The target was an NADPH-dependent FMN reductase from Gammaproteobacteria.

Target sequence: MKKILAVSASNSKNSINRTLLELASSKVEGYGVTMLDIRDYPMPFFSLDREENEGHPETAKQVRALFAEYDAFIISSPEHNGSMPAEFKNLIDWVSRLGDLQNPMFATNKPVFLLSTSPGPRGGTTNLQALTQLMPFWGADVRGSYSLGSFYDYFINGKLNAEKEQELTHSVTSFINGL

Starting minibinder sequence: GVVLNEEEALRELLRAILEESEDGDYDFHEDLVRRVRENADEMEAKLSRYPPRVAEALRALIDAYRR

Folding the sequences together gives this model.
């Protein structure tokens, strides 16, 4: 049975993007799902000088092993200045040092589904576009995404309204059925 | 508490948004301000949907707008 890694790319304790990830993960049937919170894998800022002097963080080795163990990914990320959180990019930078050209961190062309949400209407769409462009360089096959703008209009008392619930379910189920 | 004029309430709303959300997306602030100006009664009915400090600041803006 294939395994899915659900990655929360938020660097915040309280994250609507993690809430959206949890909602999406709850719709996965027939696969084992494990949650990864990047806040559990702290890493110093990447530099070539630090790599030379200190080697690779143990947390980077742990994340690389997790990425290798799982068959597909659901990644939820807030939008920070048009892109992903700096701490998520730093994690990617370190983990990439542990691969090679034949084994990038999401090799071999592993399926990825992307999520982003925001309190305002834009729903992290610029971030989703940026991630979709970048992830093939990391060895991934981005197969879909879901953007939820105006989170607080639609997520009330722990639930999405019926329309957004249906949209999310359809998007996640489509991804799962294509695995 | 303190009664805020409109300019003060706008500033407190932005501060609350920056404190309560994981990014400081200014389109949320602009959207809420527009919605208060267009229909303050509707926004007042929806205050409980927002994080507490955002809701409190939004209440202050509604009150200031109505004066």
């Amino acid at each position: 049975m294939k395994k899915i890694l659900a990655v929360s790319a938020s660097n915040s304790k309280n994250s609507i993007n993690r809430t959206l990830l949890e909602l999406a993960s709850s719709k996965v049937e027939g696969y084992g799902v494990t949650m990864l919170d990047i806040r559990d894998y702290p890493m110093p800022f990447f530099s070539l000088d630090r790599e030379e002097n200190e080697g690779h963080p143990e947390t980077a080795k742990q994340v690389r092993a997790l990425f290798a163990e799982y068959d597909a990914f659901i990644i939820s990320s807030p939008e920070h200045n048009g892109s992903m959180p700096a701490e998520f990019k730093n994690l990617i930078d370190w983990v990439s040092r542990l691969g090679d050209l034949q084994n990038p961190m999401f090799a071999t062309n592993k399926p990825v589904f992307l999520l982003s949400t925001s309190p305002g209407p834009r729903g992290g769409t610029t971030n989703l576009q940026a991630l979709t462009q970048l992830m093939p360089f990391w060895g991934a096959d981005v197969r879909g995404s879901y953007s939820l703008g105006s989170f607080y209009d639609y997520f009330i008392n722990g639930k999405l309204n019926a329309e957004k619930e249906q949209e999310l379910t359809h998007s996640v189920t489509s991804f799962i059925n294509g695995l | 508490g303190v009664v805020l004029n409109e300019e003060e309430a706008l500033r407190e709303l932005l501060r609350a948004i920056l404190e309560e959300s994981e990014d400081g997306d200014y389109d949320f602030h602009e959207d809420l301000v527009r919605r208060v100006r267009e229909n303050a009664d509707e926004m007042e009915a929806k205050l409980s949907r927002y994080p507490p400090r955002v809701a409190e600041a939004l209440r202050a803006l509604i009150d200031a707008y109505r004066r």

All structures and outcomes described here were computational predictions, and no affinity was measured.

## Trial 1: D31Y

D31Y replaced Asp31, which lay in the binder's second helix against target Pro121. The calculation strongly disfavored the mutation and gave no reliable binding mode. The aromatic ring may have been too bulky to fit beside that target loop.

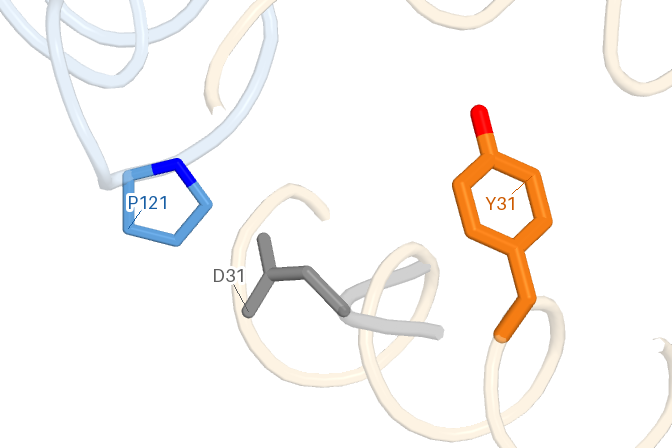
D31Y near target Pro121, with the old side chain in gray, the new one in orange and the target in blue. The close-ups each come from a single predicted structure, whose polar contacts are dashed; the text goes by what most predictions agree on, which may be fewer bonds.

## Trial 2: D23N/R49A

Binder loop residue Asp23 grazed target Glu79 and His80, while Arg49, in the third helix, rested against target Ile156. D23N/R49A was heavily disfavored, leaving the binder's position uncertain. Alanine may have been too short to reach Ile156, but the effects of the two mutations could not be separated.

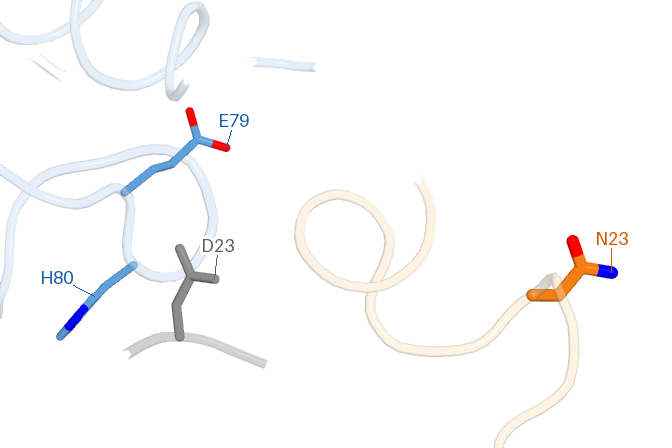
D23N beside target Glu79 and His80.

## Trial 3: A16V

A16V enlarged a residue in the binder's first helix that had no persistent contact with the target. The calculation favored this variant, and it became the baseline. Val16 also stayed off the interface, but binder Glu22 now touched target Ser12, and binder Asp25 met target Pro119. Valine perhaps acted indirectly, by shifting the packing of the binder.

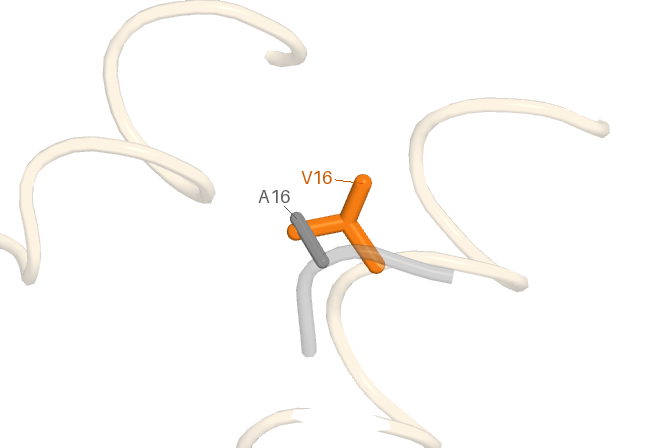
A16V, with no target residue near enough to be drawn.

## Trial 4: D27W/F28H

D27W/F28H altered neighbors in the second helix. Asp27 had lain along target Gly120, Pro121 and Arg122, hydrogen bonding to the Arg122 backbone, and Phe28 had covered target Pro119 and Gly120. The pair was strongly disfavored, and no dependable complex emerged. Loss of a compact hydrogen-bond acceptor, a more polar ring at position 28, or both could have spoiled the fit.

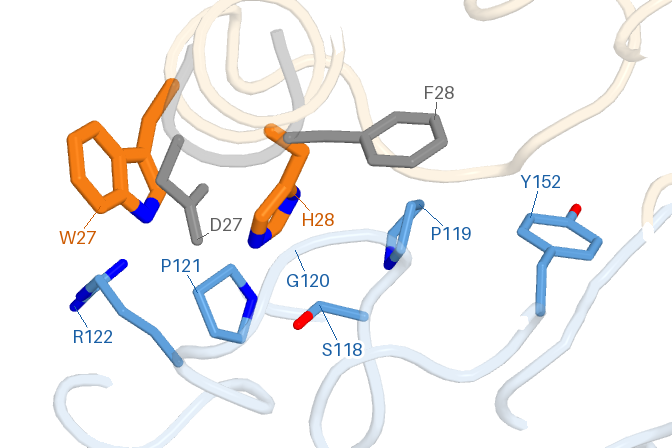
D27W/F28H beside target Ser118 through Arg122 and Tyr152.

## Trial 5: Y50E

Binder loop residue Tyr50 leaned on target Tyr152. The calculation disfavored Y50E by a wide margin and could not place the binder reliably. A carboxylate was probably a poor substitute for a largely nonpolar surface, and nearby target Asp153 may have repelled it.

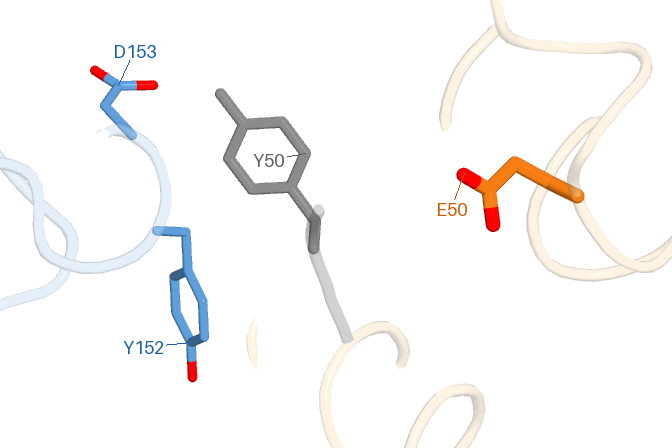
Y50E near target Tyr152 and Asp153.

## Trial 6: P51V

The next binder residue, Pro51, also touched target Tyr152. P51V was sharply disfavored, with no trustworthy arrangement of the chains. Because valine is nonpolar and similar in size, the result suggested that proline's ring shape or backbone restraint mattered.

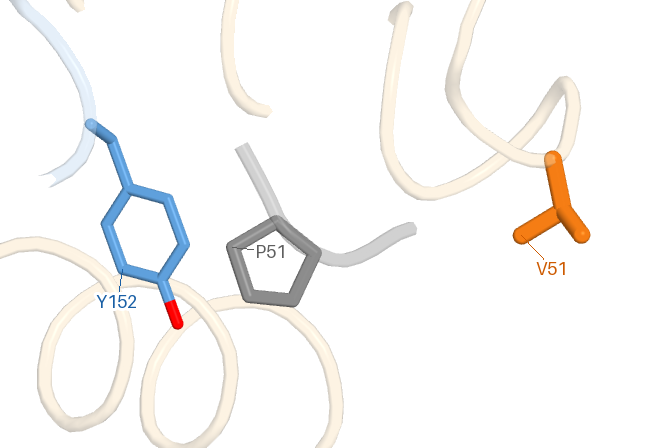
P51V beside target Tyr152.

## Trial 7: P51L

P51L put a longer side chain where Pro51 met target Tyr152. Again the calculation strongly disfavored the change, and the interface was unresolved. Extra hydrophobic surface apparently could not make up for losing the ring.

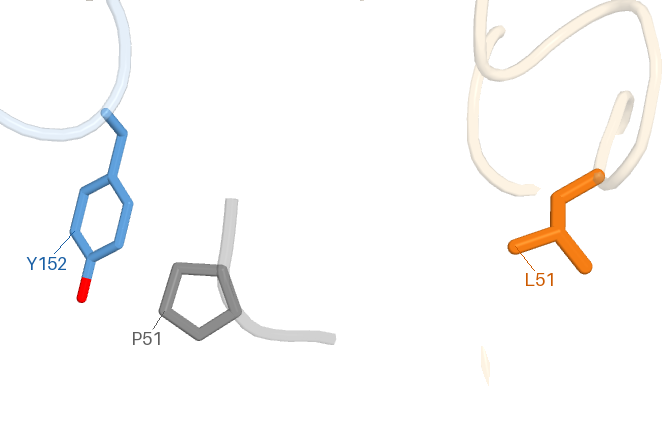
P51L beside target Tyr152.

## Trial 8: S21T/R49N

Before S21T/R49N, binder loop residue Ser21 had no lasting target contact, whereas Arg49 touched target Ile156 and hydrogen bonded to the backbone of target Asp153. The pair was favored, and both mutations joined A16V in the baseline.

Thr21 reached target Pro119, and Asn49 kept the Ile156 contact without the hydrogen bond. Binder Asp27 also lost its bond to the backbone of target Arg122. Packing by threonine's added methyl group may have outweighed these losses, although neither mutation was tested alone.

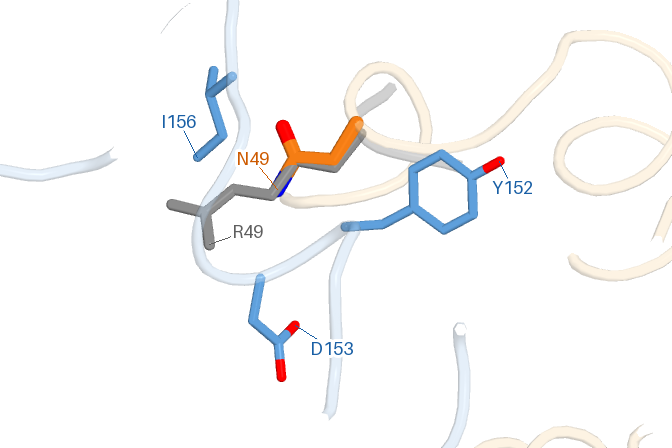
R49N with target Tyr152, Asp153 and Ile156.

## Trial 9: E22N

E22N shortened and neutralized binder loop residue Glu22. The glutamate had hydrogen bonded to target Ser10, Ser15 and Asn17 and nestled against Ser12, Ser15 and Pro78, while its backbone bonded to target His80. The calculation disfavored the mutation.

Asn22 instead hydrogen bonded to target Asn11 and touched His80. Binder Asp27 gained contact with target Gly120 and recovered its bond to the Arg122 backbone, while binder Asp25 lost a bond to the Gly120 backbone. Asparagine probably lacked the reach or charge suited to this polar site.

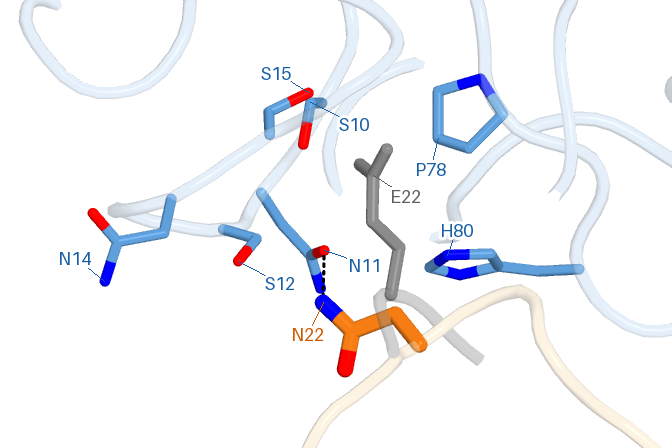
E22N among target Ser10, Asn11, Ser12, Ser15, Pro78 and His80.

## Trial 10: R35N/N49M

Arg35, in the binder's second helix, formed a salt bridge with target Asp153, and binder Asn49 adjoined target Ile156. R35N/N49M was heavily disfavored and yielded no credible complex. Loss of the charge pair was a plausible cause, though methionine may have contributed.

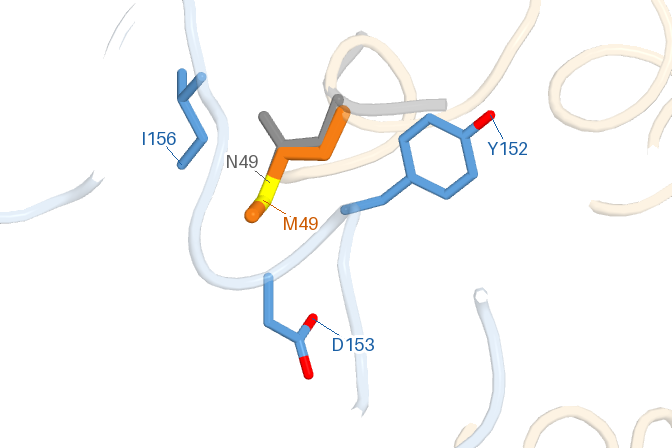
N49M near target Tyr152, Asp153 and Ile156.

## Trial 11: P51D

P51D introduced a charge where binder Pro51 contacted target Tyr152. Strongly disfavored by the calculation, the variant had no well-defined placement. As with valine and leucine, removing proline may have loosened the loop, here with the possible added cost of desolvating a carboxylate.

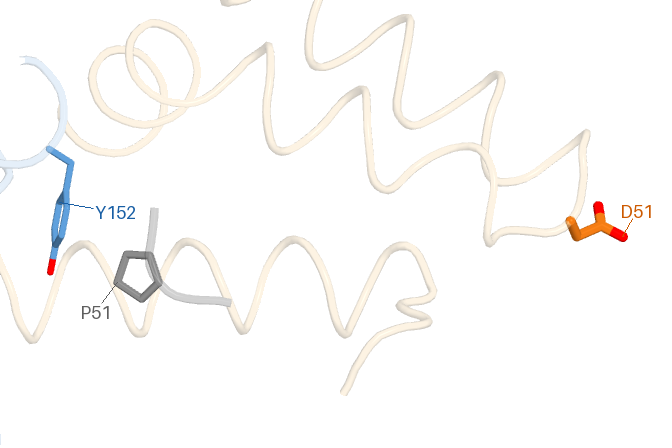
P51D beside target Tyr152.

## Trial 12: Y50L

Y50L exchanged the binder ring lying against target Tyr152 for an aliphatic side chain. The calculation was essentially indifferent, and the baseline kept Tyr50. Leu50 preserved the Tyr152 contact. Taken with Y50E, this suggested that nonpolar bulk mattered more here than aromaticity.

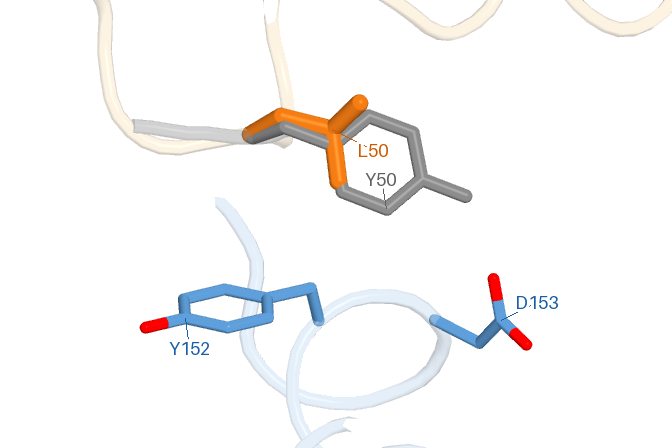
Y50L near target Tyr152 and Asp153.

## Trial 13: E22I

E22I removed the binder carboxylate that hydrogen bonded to target Ser10, Ser15 and Asn17. The mutation was sharply disfavored, and its contacts could not be assigned with confidence. Isoleucine's branched hydrocarbon offers no hydrogen bonds, which may explain why it fared even worse than asparagine.

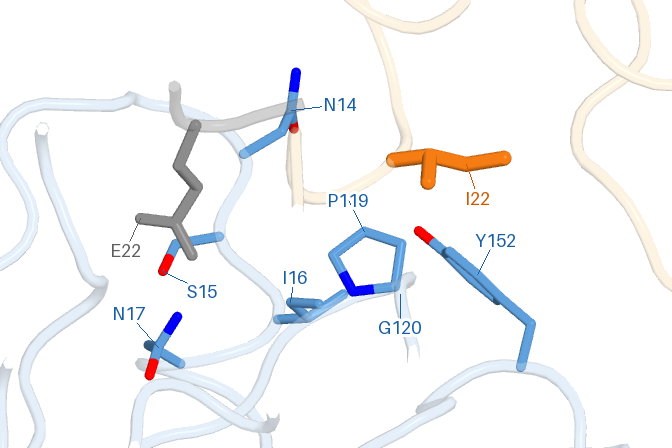
E22I with target Asn14 through Asn17, Pro119, Gly120 and Tyr152.

## Trial 14: R35N/N49F

R35N/N49F again replaced the binder's salt-bridge partner for target Asp153, now with an aromatic ring at the position touching target Ile156. The calculation strongly disfavored the pair and left the binding mode in doubt. R35N was shared with trial 10, which pointed to the salt bridge, but larger hydrophobic residues at position 49 might also have been harmful.

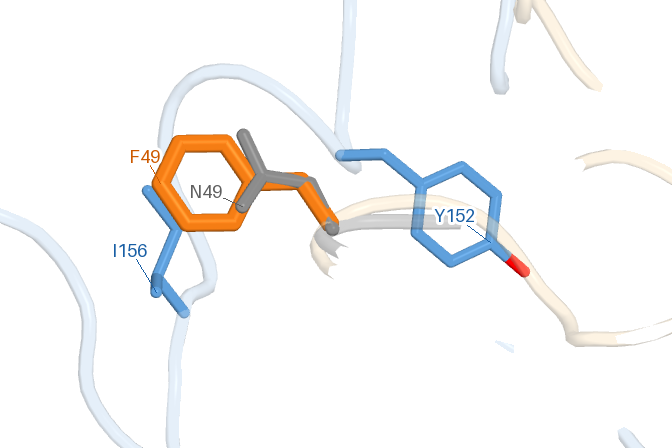
N49F near target Tyr152 and Ile156.

## Trial 15: D23P

Binder Asp23 by now rested against target His80. D23P was favored by the calculation and entered the baseline. Pro23 kept that contact and added a backbone-to-backbone hydrogen bond with target Asn81.

Binder Glu22 gained packing and a hydrogen bond with His80 but gave up its bonds to target Ser10 and Ser15. Binder Asp27 gained contact with target Gly120, while binder Thr21 left target Pro119. Proline may have held the loop in a shape suited to His80 and Asn81.

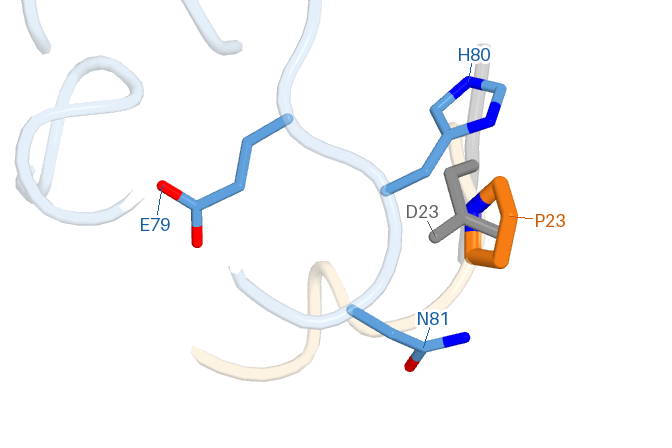
D23P beside target Glu79, His80 and Asn81.

## Final design and target preferences

The best design carried A16V/S21T/D23P/R49N. It was strongly favored over the starting design, and its interface was predicted with confidence.

Final sequence: GVVLNEEEALRELLRVILEETEPGDYDFHEDLVRRVRENADEMEAKLSNYPPRVAEALRALIDAYRR

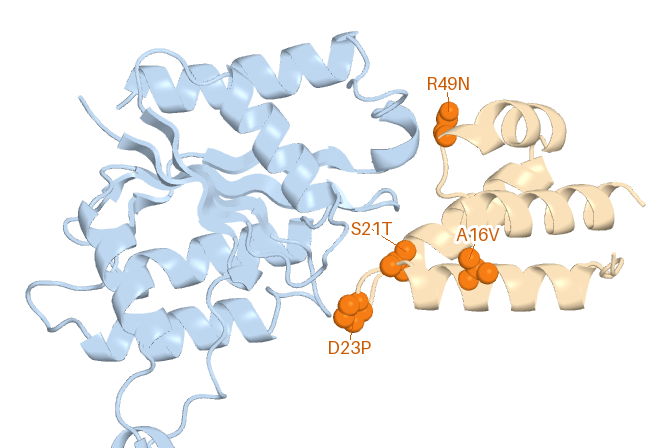
The final complex, with the target in pale blue, the binder in pale orange and the mutated side chains as orange spheres.

The predictions favored a binder that engaged three target regions. Near target Pro78, His80 and Asn81, they preferred a long, acidic Glu22 followed by a rigid Pro23. Along target Pro119 to Arg122, the interface was carried by the binder's compact Asp27 and Asp31 and its nonpolar Phe28, although Asp31 lay near the like charge of target Asp153. Around target Tyr152, Asp153 and Ile156, the favored binder offered a positive Arg35, a packing contact from Asn49, tyrosine or leucine at position 50, and proline at 51.

The changes to avoid, according to the predictions, were a shorter or nonpolar residue at binder position 22, a bulky ring at 31, an acid at 50 and replacement of Pro51. Mutations at 27, 28 and 35 were also disfavored, but that evidence came only from paired changes.